Designing a nanobody against a Spirosoma transcriptional regulator

This site on a transcriptional regulator from Spirosoma poses a mixed chemical problem. Its helices present hydrophobic side chains among charged ones, beside a strongly acidic loop. A binder must cover the greasy surface without burying charges that have no partner.

Target sequence: MSYDPHDRFRAAVRQLCRLPDTASALDITQAFVEVRTEMHCLLDSVEDDDVVPYIPAGRLVEEICKTELVAYLEGDDSALWRLRNKVKQAAKLLP

Starting nanobody (VHH): QVKLEESGGGLVQAGRSLRLSCAASEHTFGYWAMGWFRQAPGKERESVAVIKIRSGGISYADSVKGRFTISRDNAKKTLYLQMNSLKPEDTAVYYCAAIRLGFEWYESWGQGTQVTVSS

Modelled complex:
């Protein structure tokens, strides 16, 4: 029951954040790709005159992709904790 | 990636107007949005006004609604920000940005132009 783009995005965030510590890098990456995909869908769904409040969340998700995800894939295991926290922060930035 | 160049900043008295321009090196028809952002000393960069490229829909920060107008001229590949009723709180470096969505989110930024509003 996730027809609302806001609910879909938040569900993707929860899925990423609830993966077990034993999850593979592939599982983490796929879950993050879903977060990013749902953010893009949400941005496309926002009413034209209400876009500005969503920009900070969109930019943060893209920053995570370029920074914490890369660090995690390069072997910095502590980056996973930062990635999850920042994805939750992106959800809180939504109006 | 498109290259962006801002112009039109300067020092003005409160209550007066400025018009900023952002020249793009190529058409931005494939982009999701273009917009103006600003950063005051000691503050984080904030969105000011955004225009969605396909729909033409426009969104403003609450602090500038009714005073600022974003527009574009596709033939000239130029984005504008008309800033009326300027306040000292509008003092900032103003940046033009183009945002591409799709497979990846891409941001292109200009170098910024300083706007200083004296009381």
């Amino acid at each position: 029951m996730s027809y609302d783009p806001h609910d879909r995005f938040r569900a993707a965030v929860r899925q990423l954040c609830r993966l077990p510590d034993t999850a593979s890098a592939l599982d983490i990456t796929q879950a993050f790709v879903e977060v990013r995909t749902e953010m893009h869908c949400l941005l496309d769904s926002v009413e034209d005159d209400d876009v500005v409040p969503y920009i900070p969340a969109g930019r943060l998700v893209e920053e995570i992709c370029k920074t914490e995800l890369v660090a995690y894939l390069e072997g910095d295991d502590s980056a996973l904790w930062r990635l999850r926290n920042k994805v939750k922060q992106a959800a809180k930035l939504l109006p | 990636q498109v290259k962006l160049e801002e112009s039109g900043g300067g020092l003005v008295q409160a209550g007066r107007s400025l018009r900023l321009s952002c020249a793009a090196s190529e058409h931005t028809f494939g982009y999701w949005a273009m917009g103006w952002f600003r950063q005051a000393p000691g503050k984080e960069r904030e969105s000011v006004a955004v225009i969605k490229i396909r729909s033409g829909g426009i969104s403003y920060a609450d602090s500038v609604k009714g005073r600022f107008t974003i527009s574009r001229d596709n033939a000239k590949k130029t984005l504008y920000l008309q800033m009326n009723s300027l306040k000292p709180e509008d003092t900032a470096v103003y940046y033009c940005a183009a945002i591409r969505l799709g497979f990846e989110w891409y941001e292109s930024w200009g170098q910024g132009t300083q706007v200083t509003v004296s009381s």

Numbering is sequential along each chain, not by an antibody scheme. Every structure and binding verdict here comes from computation, not experiment. Each variant is built on, and compared with, the best design so far, called the incumbent.

1. The change S55D replaces a binder CDR2 serine that hydrogen-bonds to target D48. Where does this variant stand relative to the incumbent? Result: Behind it in predicted binding, with no reliable placement on the target. Aspartate probably trades a hydrogen bond for repulsion from D48.

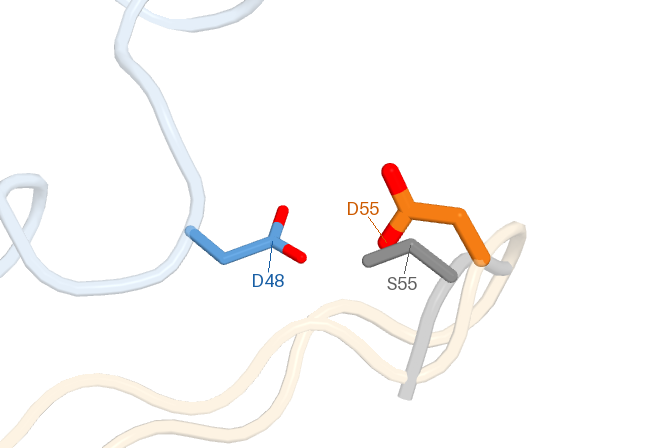
S55D beside target D48, with the old side chain gray, the new one orange and target residues blue. Only one of the repeated predictions is pictured each time, with dashes for its possible hydrogen bonds; only those that persist from model to model count as bonds in the text.

2. The changes S55F and I58F replace that serine and a CDR2 isoleucine that grazes target D48 and D49. If the incumbent acquires both, which way does binding move? Result: Downward, by prediction, and the binding geometry is uncertain. Two greasy rings may suit the acidic loop poorly, though their effects cannot be separated.

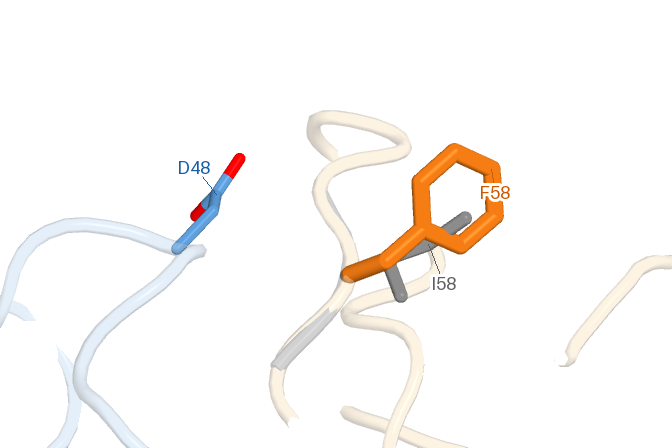
I58F near target D48.

3. Binder K52 lies against target V51 and forms a salt bridge with D48, while the backbone of F103 in CDR3 hydrogen-bonds to target R36. What would you anticipate from K52R with F103G? Result: A large predicted improvement, making this the incumbent. R52 keeps the salt bridge but leaves V51, and G103 keeps the backbone bond. These contacts do not explain the gain, and neither change can be credited alone.

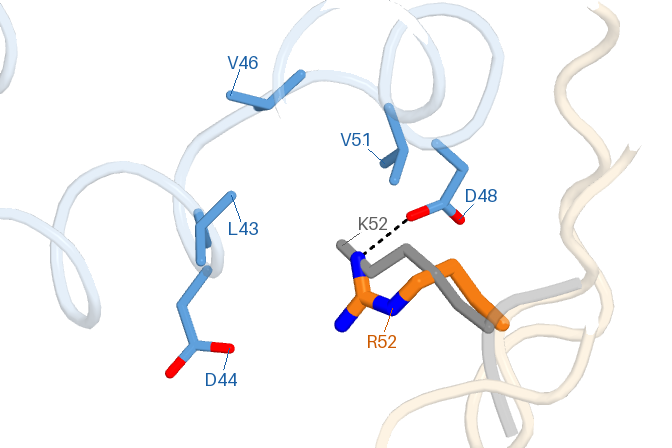
K52R among target L43, D44, V46, D48 and V51.

4. Binder R54 has no lasting target contact, whereas W105 rests against target L43, G58, R59 and E62. Will R54I with W105R let the binder engage more strongly? Result: No, far less strongly in the prediction, with no dependable pose. Losing the broad ring and putting a positive charge near R59 is a plausible cause, but R54I may contribute.

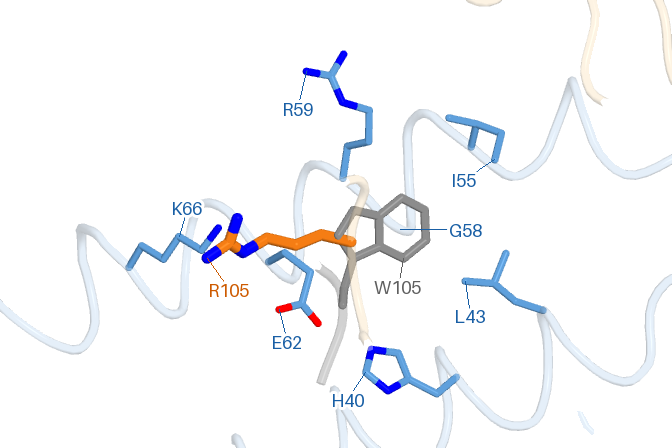
W105R laid onto the earlier design's pose, near target L43, G58, R59 and E62.

5. The change S55H replaces the serine hydrogen-bonded to target D48. Where does this variant stand? Result: Behind the incumbent, as modelled. H55 keeps the bond and leans on D48, and binder S47 reaches target I55. However, binder L101 loses target L43, and G103 loses its bond to target R36. The larger side chain may shift the whole binder.

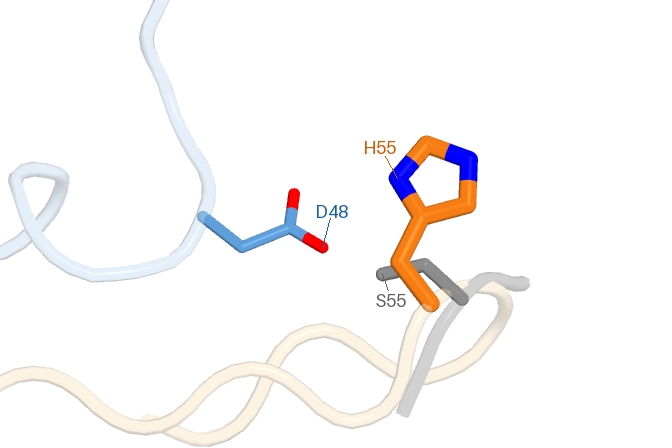
S55H beside target D48.

6. The change A33I enlarges a CDR1 residue with no consistent target contact. Which way does binding move? Result: Upward, by prediction, and this variant becomes the incumbent. I33 meets target I55, probably filling hydrophobic space that alanine leaves empty. Binder V50 gains target V51, W105 gains H40, and R52 bonds to the V46 backbone. Binder W32 gives up its contact with I55 and its bond to D44.

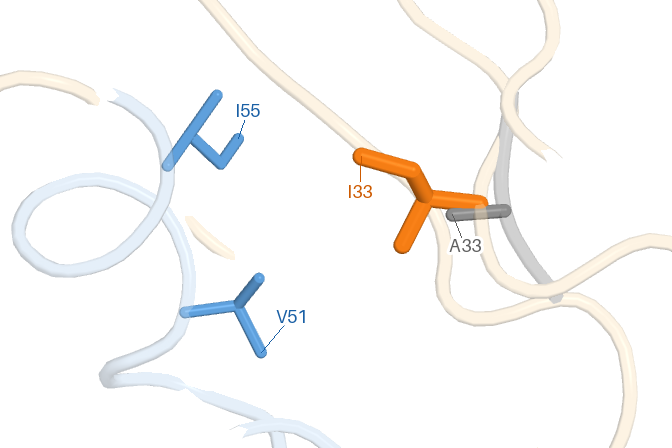
A33I near target V51 and I55.

7. Binder R52 now forms a salt bridge with target D48 and hydrogen-bonds to the backbone of L43 and V46. What would you anticipate from R52S? Result: A steep predicted decline, with no trustworthy pose. Serine lacks the charge that arginine and lysine offer D48, and is probably too short to reach the backbone oxygens.

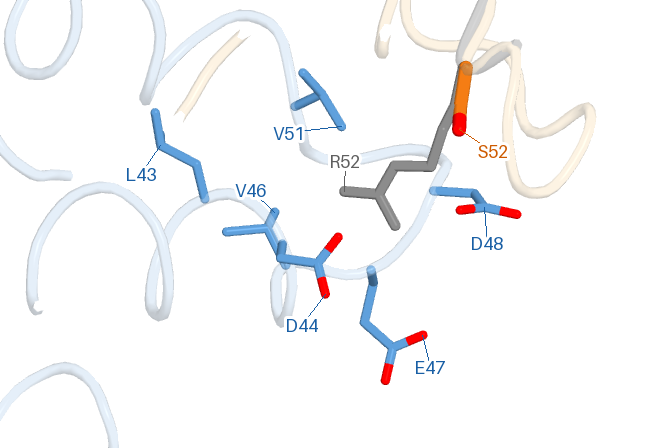
R52S laid onto the earlier design's pose, near target L43, V46 and D48.

8. Binder S59 nestles against target D49, V51 and V52 and hydrogen-bonds to their backbone. Will S59A let the binder engage more strongly? Result: No, weaker binding is predicted. A59 touches only D49, and binder V50 loses target V51 and V52. The serine hydroxyl appears to hold this stretch of the target against CDR2.

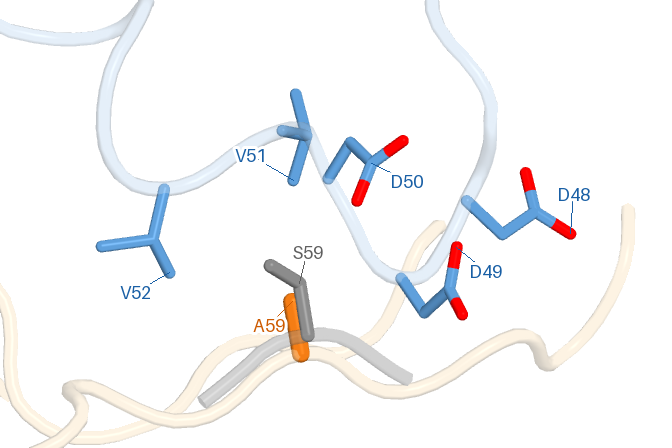
S59A beside target D49, V51 and V52.

9. The change W32R replaces a CDR1 tryptophan lying against target L43 and V51. Where does this variant stand? Result: Far behind the incumbent in the prediction, and its placement is unreliable. Although acidic residues are nearby, this spot is hydrophobic, and a flexible charged chain probably cannot cover it as a broad ring does.

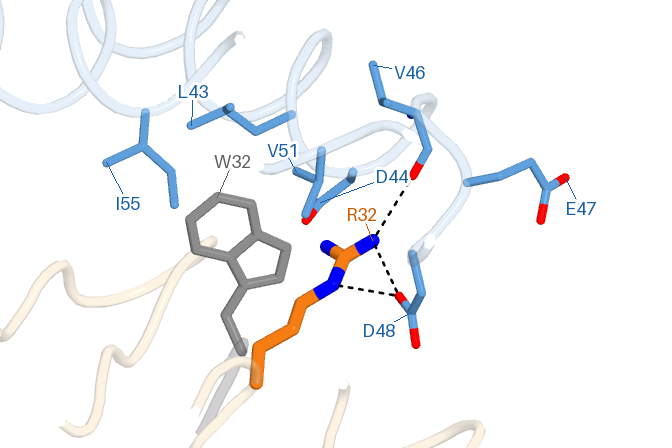
W32R near target L43, D44, D48 and V51.

10. The change E104N neutralizes a CDR3 glutamate that only brushes target R36. Which way does binding move? Result: Downward, as computed. N104 also just brushes R36. Binder R52 gains contact with target V51, while binder R45 comes close to the like-charged target R59. Removing a negative charge near the target's arginines may be the cost, though the direct contacts say little.

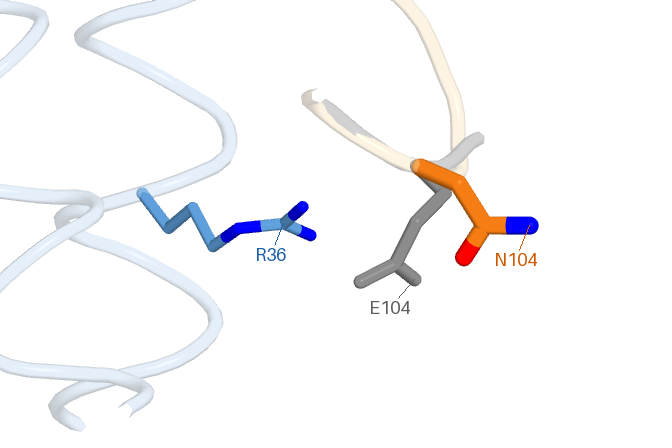
E104N near target R36.

11. Binder G57 skims target D48, and S59 bonds to the backbone of D49, V51 and V52. What would you anticipate from G57S with S59R? Result: A large predicted decline, with no settled pose. Arginine probably cannot fit where serine sits against the backbone, but the loss of glycine may also matter.

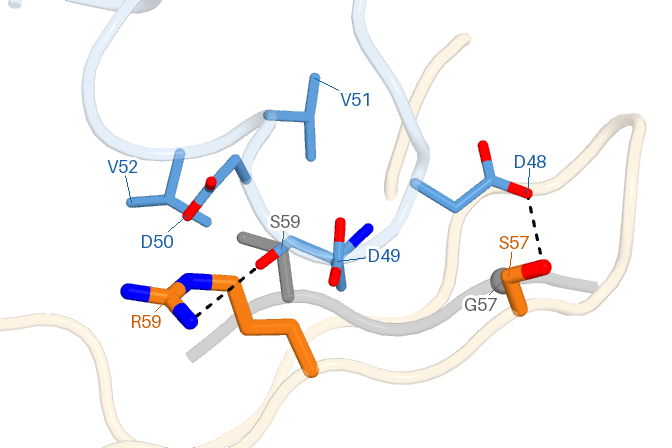
S59R and G57S beside target D48, D49, V51 and V52.

12. The change L101G removes a CDR3 side chain that contacts target H40 and L43. Will the binder engage more strongly? Result: Yes, more strongly by prediction, so this is the new incumbent. G101 makes no persistent contact, and binder W105 loses H40. The contacts do not account for the gain, but glycine may relieve crowding or let the loop bend more easily.

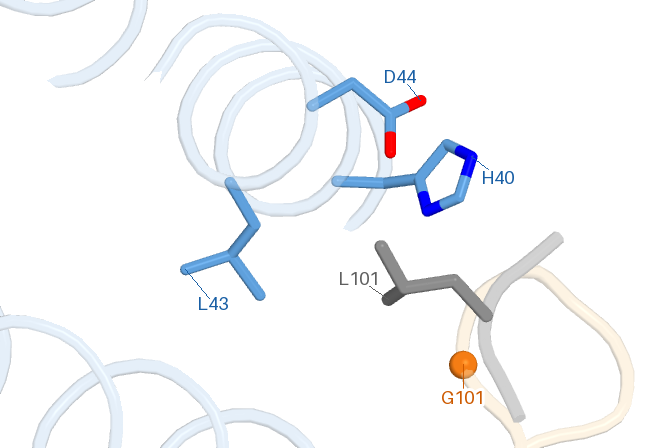
L101G near target H40, L43 and D44.

13. Binder G57 skims target D48, and G102 lightly touches target R36, H40 and E62. Where does a variant with G57Q and G102D stand? Result: Far behind the incumbent in predicted binding, with uncertain geometry. Either glycine may be needed for a tight turn or a close approach, and this pairing cannot show which.

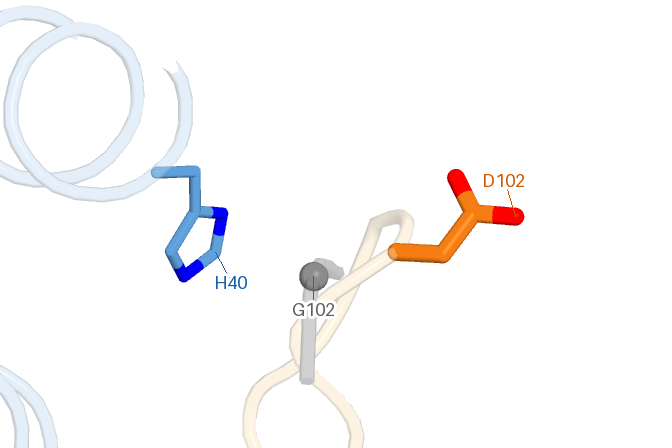
G102D near target H40.

14. The change G57L alone replaces the glycine at the edge of target D48. Which way does binding move? Result: Sharply downward in the model, which finds no convincing pose. Every variant replacing G57 so far falls far behind, suggesting that CDR2 needs glycine's backbone freedom or small size here.

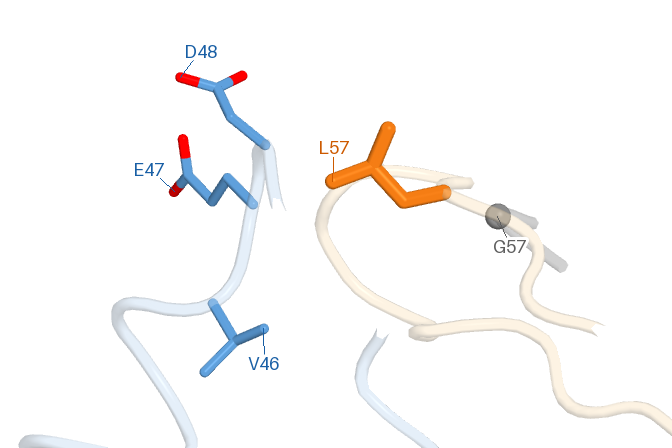
G57L near target V46, E47 and D48.

15. Binder W105 spans target L43, G58, R59 and E62. What would you anticipate from W105M? Result: A large predicted decline, without a reliable pose. Methionine is hydrophobic but narrow and flexible. Like arginine, it probably cannot match a flat ring lying over the surface that G58 leaves open.

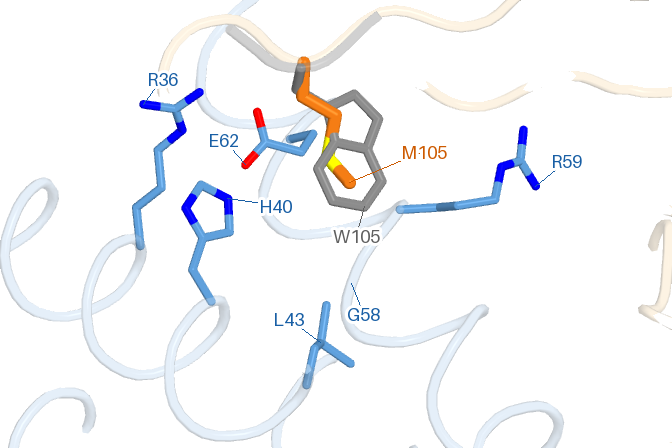
W105M among target L43, G58, R59 and E62.

16. The change W32L replaces the tryptophan covering target L43 and V51. Will the binder engage more strongly? Result: No, much weaker binding is predicted, and the pose is doubtful. With both leucine and arginine far behind, the position seems to need tryptophan's size and shape as well as its hydrophobicity.

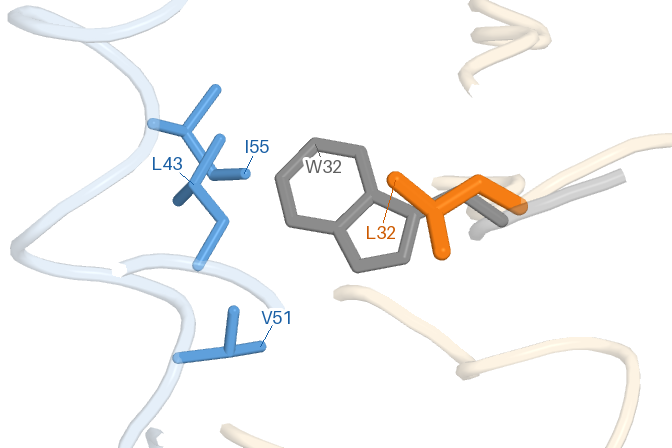
W32L near target L43, V51 and I55.

17. The change G101Y puts a ring where the binder has no regular target contact. Where does this variant stand? Result: Far behind the incumbent in predicted binding, even though Y101 presses against target H40, L43 and D44 and hydrogen-bonds to D44. Glycine ranks above both leucine and tyrosine, so bulk here may strain the loop or crowd the interface. Added contacts need not mean a better fit.

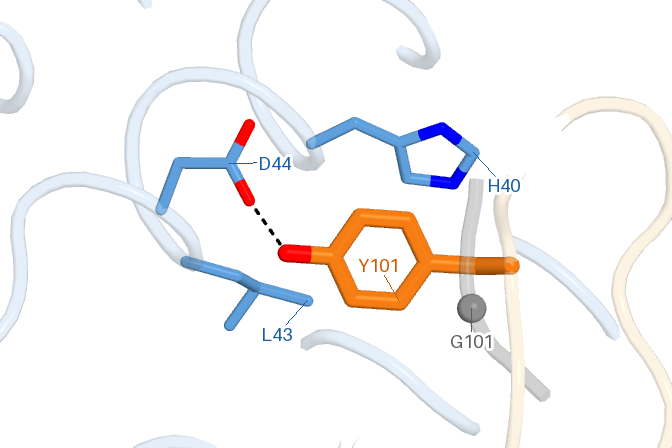
G101Y beside target H40, L43 and D44.

The best design overall is the variant from step 12, carrying A33I, K52R, L101G and F103G. It is predicted to bind far better than the starting nanobody, and its interface is modelled with confidence.

Final sequence: QVKLEESGGGLVQAGRSLRLSCAASEHTFGYWIMGWFRQAPGKERESVAVIRIRSGGISYADSVKGRFTISRDNAKKTLYLQMNSLKPEDTAVYYCAAIRGGGEWYESWGQGTQVTVSS

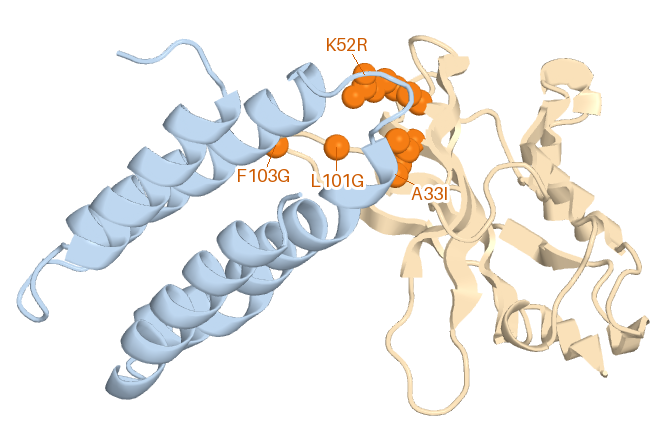
The final complex, with the target pale blue, the binder pale orange and side chains that differ from the start as orange spheres.

On the target's hydrophobic surface, the predictions favor broad rings and snug aliphatic side chains. Binder W32 covers target L43 and V51, W105 spans L43, G58, R59 and E62, and I33 meets I55. Binder F37, S47 and V50 add contacts around target V51, V52 and I55, though none is changed to test its role.

Around the acidic loop, they favor precise polar partners: binder R52 for target D48 and the nearby backbone, the small S55 for D48, and the S59 hydroxyl for the backbone of D49, V51 and V52. On the basic side, binder E107 pairs with target R59, the G103 backbone bonds to target R36, and glutamate is preferred to asparagine at binder position 104.

The predictions favor keeping glycine at binder positions 57 and 101. They argue against replacing either interface tryptophan, shortening R52, removing the S59 hydroxyl, or putting negative charge or bulk at position 55.